The target is holo-[acyl-carrier-protein] synthase.

Target sequence: MLGIDIIKNIRIAKALERFGYHFLNRVYTEYEINLCKMNVECLSGRFAAKEASIKAFSFLSIRRFSFRDFEVVKSKNGIPELRIKDAYINDFLKAQKLKPFISISHEKEFSVAVCYITKEERIC

Starting antibody Fv, with heavy (HC) and light (LC) chains each numbered sequentially: VH: QVQLQQSGPRLVRPSQTLSLTCAISGDSISKPLSVWSWIRQSPSRGLEWLGRTLYATRWDNEYAVSVKSRITVNPDTSRNQFTLQLNSVTPEDTALYYCARRVITEDKNAFDYWGQGTLVTVSS VL: QSALTQPASVSGSPGQSITISCTGTSSEPPDLFVVTWYQQHPDKAPKVLLYYNDQRASGVSSRFSGSKSGNTASLTISGLQAEDQADYHCSSLTDEEGLVFGGGTKLTVL

Predicted structure:
Amino acid sequence: MLGIDIIKNIRIAKALERFGYHFLNRVYTEYEINLCKMNVECLSGRFAAKEASIKAFSFLSIRRFSFRDFEVVKSKNGIPELRIKDAYINDFLKAQKLKPFISISHEKEFSVAVCYITKEERIC
Amino acid sequence: QVQLQQSGPRLVRPSQTLSLTCAISGDSISKPLSVWSWIRQSPSRGLEWLGRTLYATRWDNEYAVSVKSRITVNPDTSRNQFTLQLNSVTPEDTALYYCARRVITEDKNAFDYWGQGTLVTVSS
Amino acid sequence: QSALTQPASVSGSPGQSITISCTGTSSEPPDLFVVTWYQQHPDKAPKVLLYYNDQRASGVSSRFSGSKSGNTASLTISGLQAEDQADYHCSSLTDEEGLVFGGGTKLTVL
């Protein structure tokens, strides 16, 4: 299952300008806020990734998802990875042998992200 | 410490362009989510926000509806300053003009540093 | 609608509490209404008192407090003192008109 989202970075900047921490706390986890701080590009990429994930996960027909159901973490190689905050959803993905993947890209004034849910592939 | 130093003419004739400059020391104009603003004050209208320039991933300008057709706010990164241009002035534009920085952090959102003020008189 | 309405003046005696209102007329939902309060003494630039309706800025006395109900924000000054005599301004950022200041309130300490 596939979801994609694109956002203008300035939209995030305007939300920060108006609502500050209230916007951050409504959309992002503490991990993400500590990682990005007030960096607009960092926040915009994660916003797009969370939207893309909401779209991709809607194909599973489990429930409606929100931004805080997803957390975009940085791997040891600096690559963004999706973490699911809901234990039930993690258990469902394990039972169905599904794994989500994300990718984030930036171009000038935009951030774009994709979320792809496929069968889990083990390296070993 | 952040300091904002204003310069520009104090007398402008009707129909001419009012031009003011705000020079910044102790901070960078291009620091992300720094909001650089022009505000004026008169006995009849009180404090009036005129507009601002904001750097996120690009410069974004926003202006008060009352002056939108006549105003330009320009950042100048090479001189670490920003300017106000207000075209076609009338005596109603007579006011004390301030430049100000608005700080936006996780817990703050307010004008924290102001220029010294420039009293501009529009008269023939 | 974007105007912020404040009373033109308020007065009180030392030791009393006074409240200054700031009412928005925006069509936006009330939970999007967020106010910053400033104090301004004569011949000086405004100084921030409260962020986000009720959060005191560093160095601001606990005698200053804020609240919001619907589209009306309130600044309360308890234990009124002579140095509280000043102009008080509210401001809010809107999507349609940008940042707006209220008309200002002159507080007189009797």

Every structure and every effect on binding below was computed from a model's assessment of the interface, and none was measured.

Design 1 made the changes HC I104V/E106V and LC L32D, and its predicted binding was much weaker than the starting antibody's. HC Ile104 had rested against target Leu16 and Glu17, and HC Glu106 against target Tyr21. LC Leu32 had touched target Phe19 and made a backbone hydrogen bond to target Arg18. Shortening one hydrophobic side chain and replacing another with a charge may have spoiled this packing, but the new complex could not be modelled reliably.

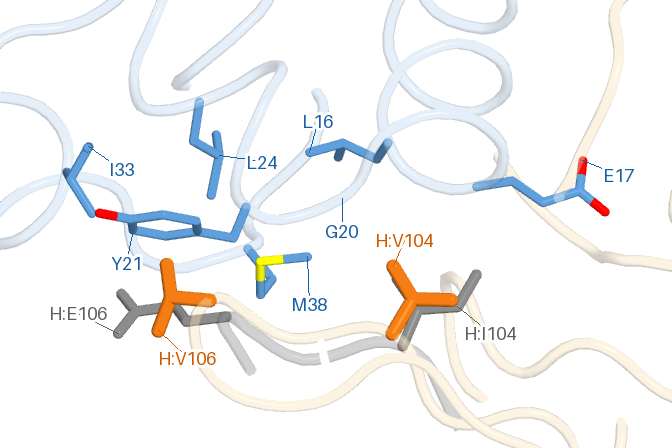
HC I104V/E106V near target Leu16, Glu17 and Tyr21, with old side chains in gray, new ones in orange and target residues in blue. Here and below, any dashes link polar atoms that lie close in one sampled model; the text goes by what most predictions agree on, which may be fewer bonds.

Design 2, HC L54R alone, was also expected to be a much weaker binder. The leucine, in CDR-H2, had only grazed target Glu17. Although arginine might seem a natural partner for that glutamate, no dependable binding arrangement emerged. Perhaps the site could not accommodate a long, charged side chain.

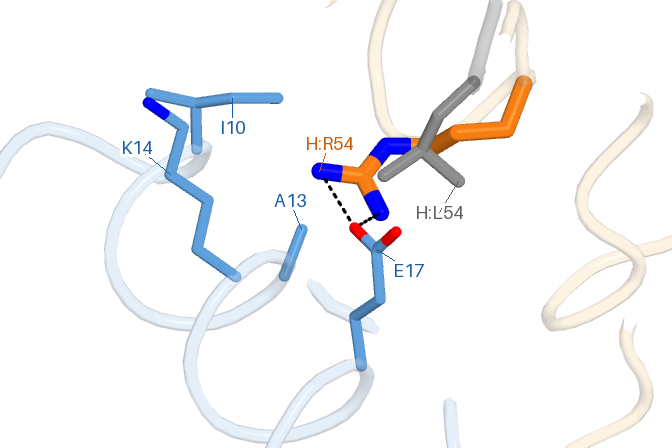
HC L54R beside target Ile10, Ala13, Lys14 and Glu17.

With HC R52Y/R58K and LC L32Y/D95A, design 3 had far weaker predicted binding. Three of the replaced residues had formed salt bridges: HC Arg52 with target Glu17, HC Arg58 with target Glu109, and LC Asp95 with target Arg18. Disturbing them together was plausibly costly, though the structure was too uncertain to show what happened.

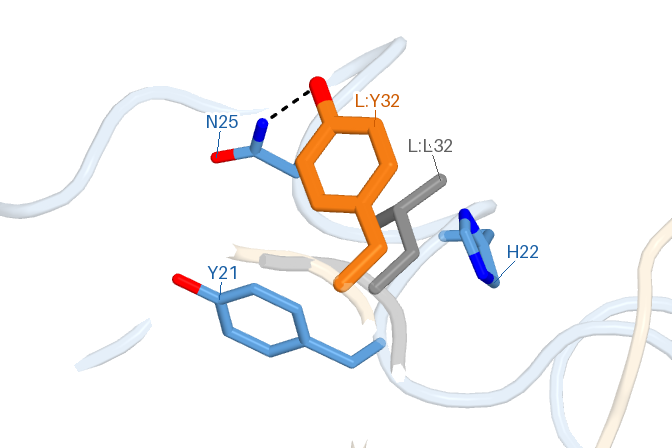
LC L32Y near target Tyr21, His22 and Asn25, with the old binder superimposed on the new pose.

LC Y52N, in design 4, left predicted binding about the same. The CDR-L2 tyrosine had lain against target Phe19 and His22, whereas the smaller asparagine found no lasting partner. Hydrogen bonds to target Glu17 and Arg18 disappeared elsewhere, while HC Asp60 gained a possibly compensating salt bridge to target Lys14. The starting antibody remained the running best.

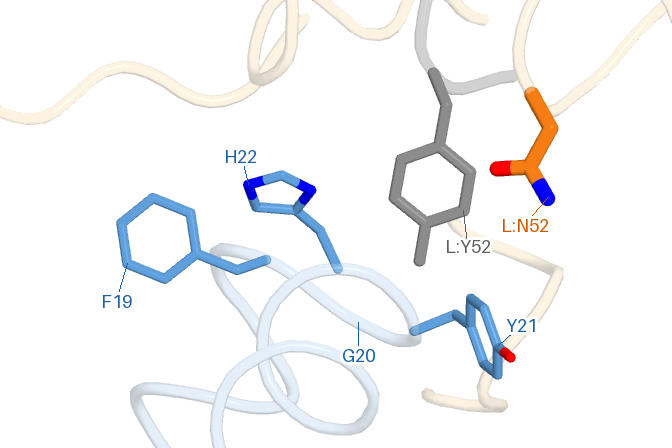
LC Y52N beside target Phe19, Gly20, Tyr21 and His22.

Design 5 combined HC L54I/D60S/E106W and was expected to be a far weaker binder. HC Asp60 had leaned on target Ile10, and HC Glu106 on target Tyr21. Tryptophan can stack with tyrosine, but no trustworthy complex supported that pairing or revealed which change was responsible.

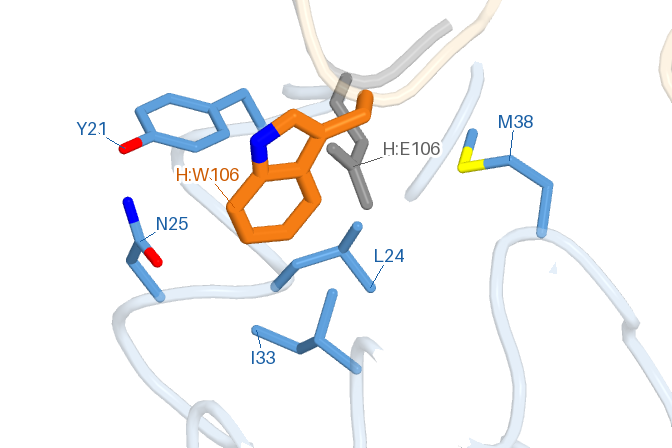
HC E106W among target Tyr21, Leu24, Ile33 and Met38.

Design 6 carried only HC E106R, and predicted binding was stronger. Where the CDR-H3 glutamate had touched target Tyr21, arginine formed a salt bridge with target Glu30 and lay against target Ile33. Its positive tip and long aliphatic stem probably suited this mixed acidic and hydrophobic patch. HC Asp60 also paired with target Lys14, and LC Tyr52 shifted from target Phe19 and His22 to Tyr21. This became the running best.

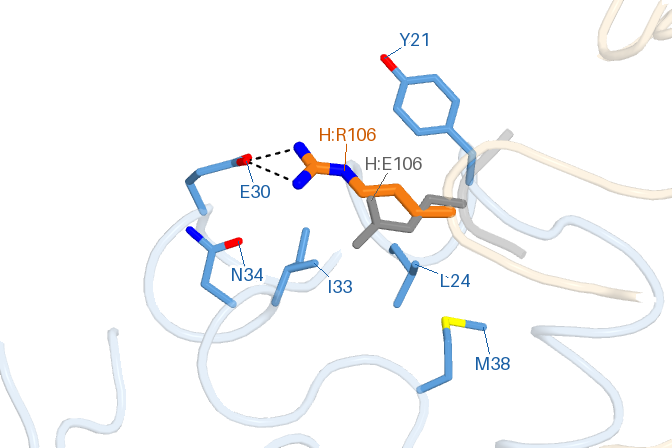
HC E106R with target Tyr21, Glu30 and Ile33.

Adding HC P32R/L54F/R58L in design 7 gave weaker predicted binding. HC Arg32 gained a salt bridge to target Glu41, and HC Phe54 settled against target Ala13. HC Leu58 still touched target Glu109 but could not pair with its charge. Meanwhile, HC Leu33 lost target Ala13, HC Ile104 lost target Leu16, and LC Asp95 lost its bridge to target Arg18. The losses apparently outweighed the gains, and the design was set aside.

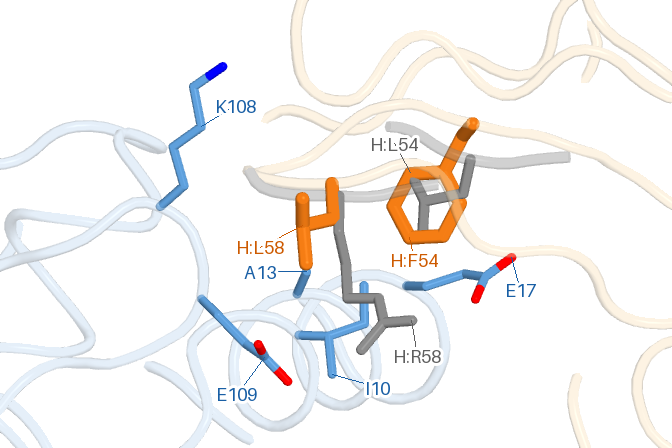
HC L54F/R58L near target Ala13, Glu17, Lys108 and Glu109.

Design 8, with HC D60Y and LC L32N/Y52F, was expected to be a much weaker binder. HC Tyr60 stayed against target Ile10 but gave up the aspartate's salt bridge to target Lys14. LC Asn32 picked up target Arg18 and Phe19, while the ring at LC 52 moved from target Tyr21 to His22. HC Leu33 also came away from target Ala13 and Val40. Lost charge pairing and packing may both have contributed.

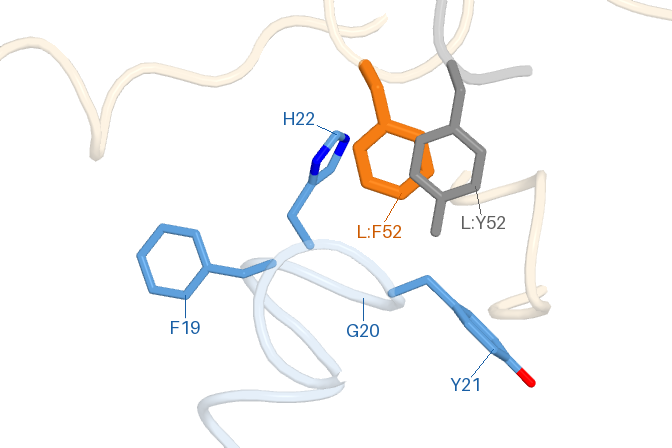
LC Y52F next to target Phe19, Tyr21 and His22.

For design 9, HC P32R/R58L/K108R/A110G, predicted binding was stronger. HC Leu58 traded the arginine's salt bridge with target Glu109 for packing against both Lys108 and Glu109 in that target loop. Charged residues have hydrocarbon stems that a leucine can lie along. The other changed residues made no persistent target contact, though LC Leu93 gained a backbone hydrogen bond to target Arg18. Design 7 had shared HC P32R/R58L, so the different outcome could reflect keeping HC Leu54, adding the CDR-H3 changes, or both. All four changes entered the running best.

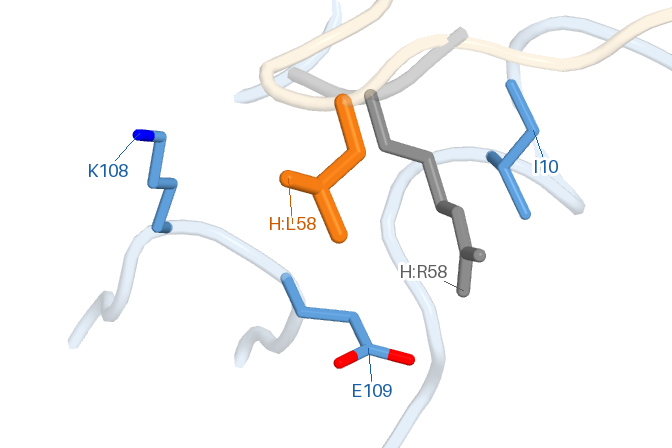
HC R58L with target Ile10, Lys108 and Glu109.

Design 10 introduced HC L54I/D60S/R106L and LC L32D, and predicted binding became far weaker. It removed the side chains that bridged to target Lys14 and Glu30, HC Asp60 and Arg106 respectively. It also put a carboxylate where LC Leu32 had met target Phe19. Any of these could have hurt, and the antibody could not be placed on the target with confidence.

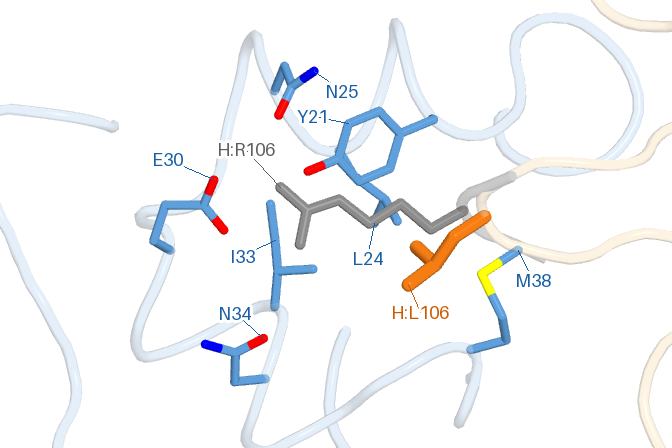
HC R106L near target Tyr21, Glu30 and Ile33.

The single change LC D95W made design 11 a weaker binder in the prediction. The CDR-L3 aspartate had formed a salt bridge with target Arg18. Tryptophan instead covered target Arg18 and Phe19 and made a backbone hydrogen bond to the former. New salt bridges appeared elsewhere, but HC contacts with target Leu16, Ile33 and Lys108 were lost. A small acidic partner seemed to suit target Arg18 better than a bulky ring did.

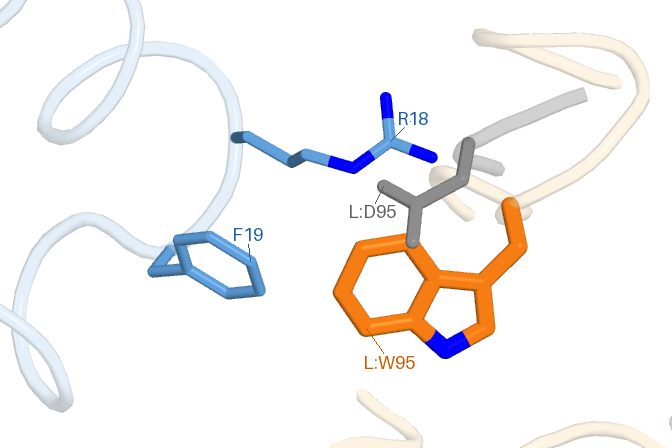
LC D95W beside target Arg18 and Phe19.

Design 12 brought together HC R52H/A56Y and LC Y52L and was expected to be a far weaker binder. HC Arg52 had paired with target Glu17, and HC Ala56 had sat against target Val40. LC Tyr52 had contacted target Gly20 and Tyr21, hydrogen bonding to the latter's backbone. Crowding at HC 56 or the loss of polar contacts could explain the result, but there was no reliable structure to check against.

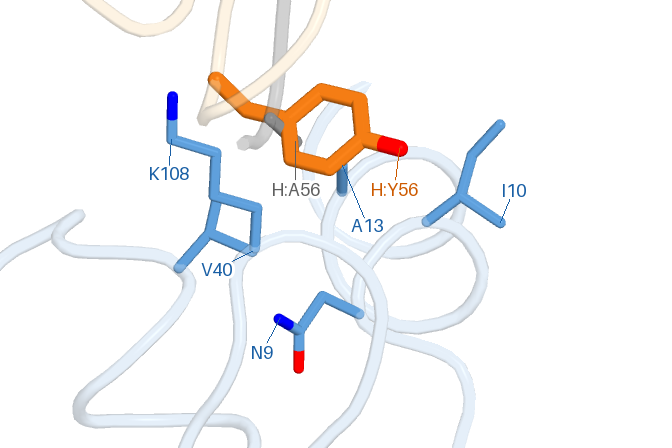
HC A56Y among target Asn9, Ile10, Ala13 and Val40.

HC K31R/R102S/F111L gave design 13 stronger predicted binding. HC Arg102 had hydrogen bonded to the backbone of target Glu17, yet none of the three new residues held a target contact. HC Leu54 gained target Ile10, and HC Thr57 took over from HC Ala56 against target Val40. HC Arg52 even lost its bridge to target Glu17 and approached the like-charged target Lys14. These contacts did not readily explain the improvement, which may have come indirectly from a reshaped CDR-H3. The three changes were carried forward in the new running best.

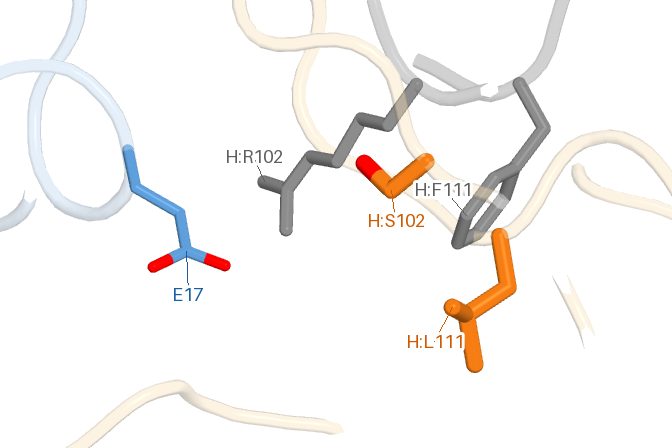
HC R102S/F111L shown with target Glu17.

Design 14, HC R106K/D107T/R108K/N109G, was expected to bind about as well as the running best. HC Lys106 kept the arginine's packing and backbone-to-backbone hydrogen bond with target Tyr21, and added target Leu24 and Met38. Glycine at HC 109 lost the asparagine's hold on target Glu17, and LC Tyr52 lost hydrogen bonds to the target backbone. Gains and losses may have cancelled, and the changes were not kept.

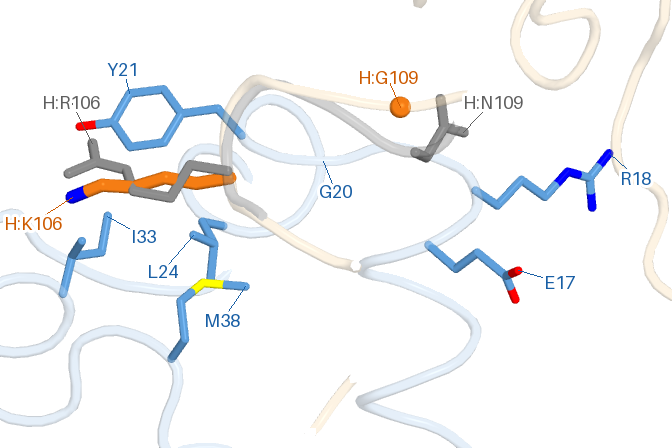
HC R106K/N109G near target Glu17, Tyr21, Leu24 and Met38.

In design 15, HC D60I/R106H/N109D with LC D31Q led to weaker predicted binding. HC Ile60 and His106 preserved the contacts with target Ile10 and Tyr21, and LC 31 stayed peripheral. HC Asp109, however, only brushed target Glu17, where asparagine had packed and hydrogen bonded to the backbone. An aspartate side chain normally cannot donate a hydrogen bond and repels glutamate, making it a plausible cause, though it was not tested alone.

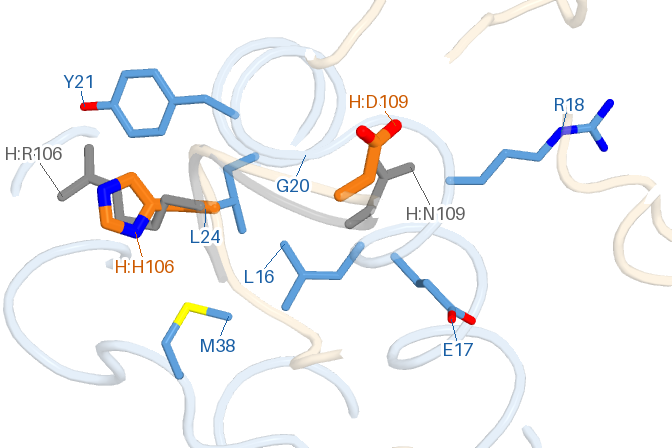
HC R106H/N109D beside target Glu17, Arg18 and Tyr21.

With LC N53D/D54N/L93N, design 16 showed essentially unchanged predicted binding and was not adopted. Neither CDR-L2 position engaged the target before or after. LC Asn93 lost the leucine's contact with target Glu17 but kept its packing and backbone hydrogen bond with target Arg18. Backbone bonds depend less on side-chain identity, which may explain the tolerance.

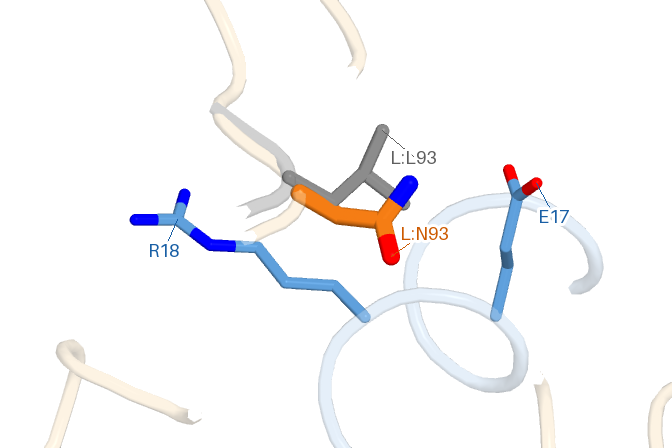
LC L93N next to target Glu17 and Arg18.

The overall best was design 13, expected to be a much stronger binder than the starting antibody and modelled with a confident interface. It carried HC K31R/P32R/R58L/R102S/E106R/K108R/A110G/F111L and an unchanged LC.

Its sequence: VH: QVQLQQSGPRLVRPSQTLSLTCAISGDSISRRLSVWSWIRQSPSRGLEWLGRTLYATLWDNEYAVSVKSRITVNPDTSRNQFTLQLNSVTPEDTALYYCARSVITRDRNGLDYWGQGTLVTVSS VL: QSALTQPASVSGSPGQSITISCTGTSSEPPDLFVVTWYQQHPDKAPKVLLYYNDQRASGVSSRFSGSKSGNTASLTISGLQAEDQADYHCSSLTDEEGLVFGGGTKLTVL

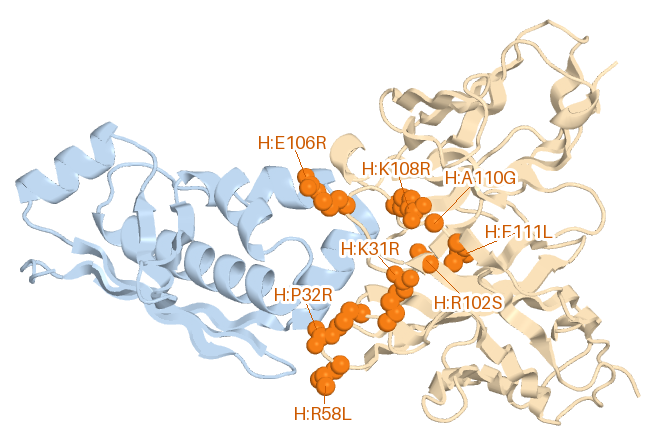
The whole final complex, with the target in pale blue, the binder in pale orange and side chains that differ from the start as orange spheres.

The predictions favored a binder with moderately sized hydrophobic side chains across the heavy-chain interface: HC Leu33 on target Met38 and Val40, HC Leu54 on target Ile10, HC Leu58 along target Lys108 and Glu109, and HC Ile104 on target Leu16 and Glu17. At HC 106 they favored a long, positive side chain near target Tyr21. Arginine there was the only change shown to help on its own, although its bridge to target Glu30 did not persist in the best design. That design also held target Arg18 with the acidic LC Glu28 and Asp95, covered target Phe19 with LC Leu32, Val34 and Tyr52, and hydrogen bonded to the target backbone through HC Thr57, HC Asn109 and LC Tyr52.

The clearest things to avoid were arginine at HC 54 and tryptophan at LC 95, each of which weakened predicted binding by itself. Every design that replaced HC Arg52, HC Asp60 or LC Leu32 also fared worse, but always alongside other changes, so the predictions gave more tentative support for leaving those residues alone.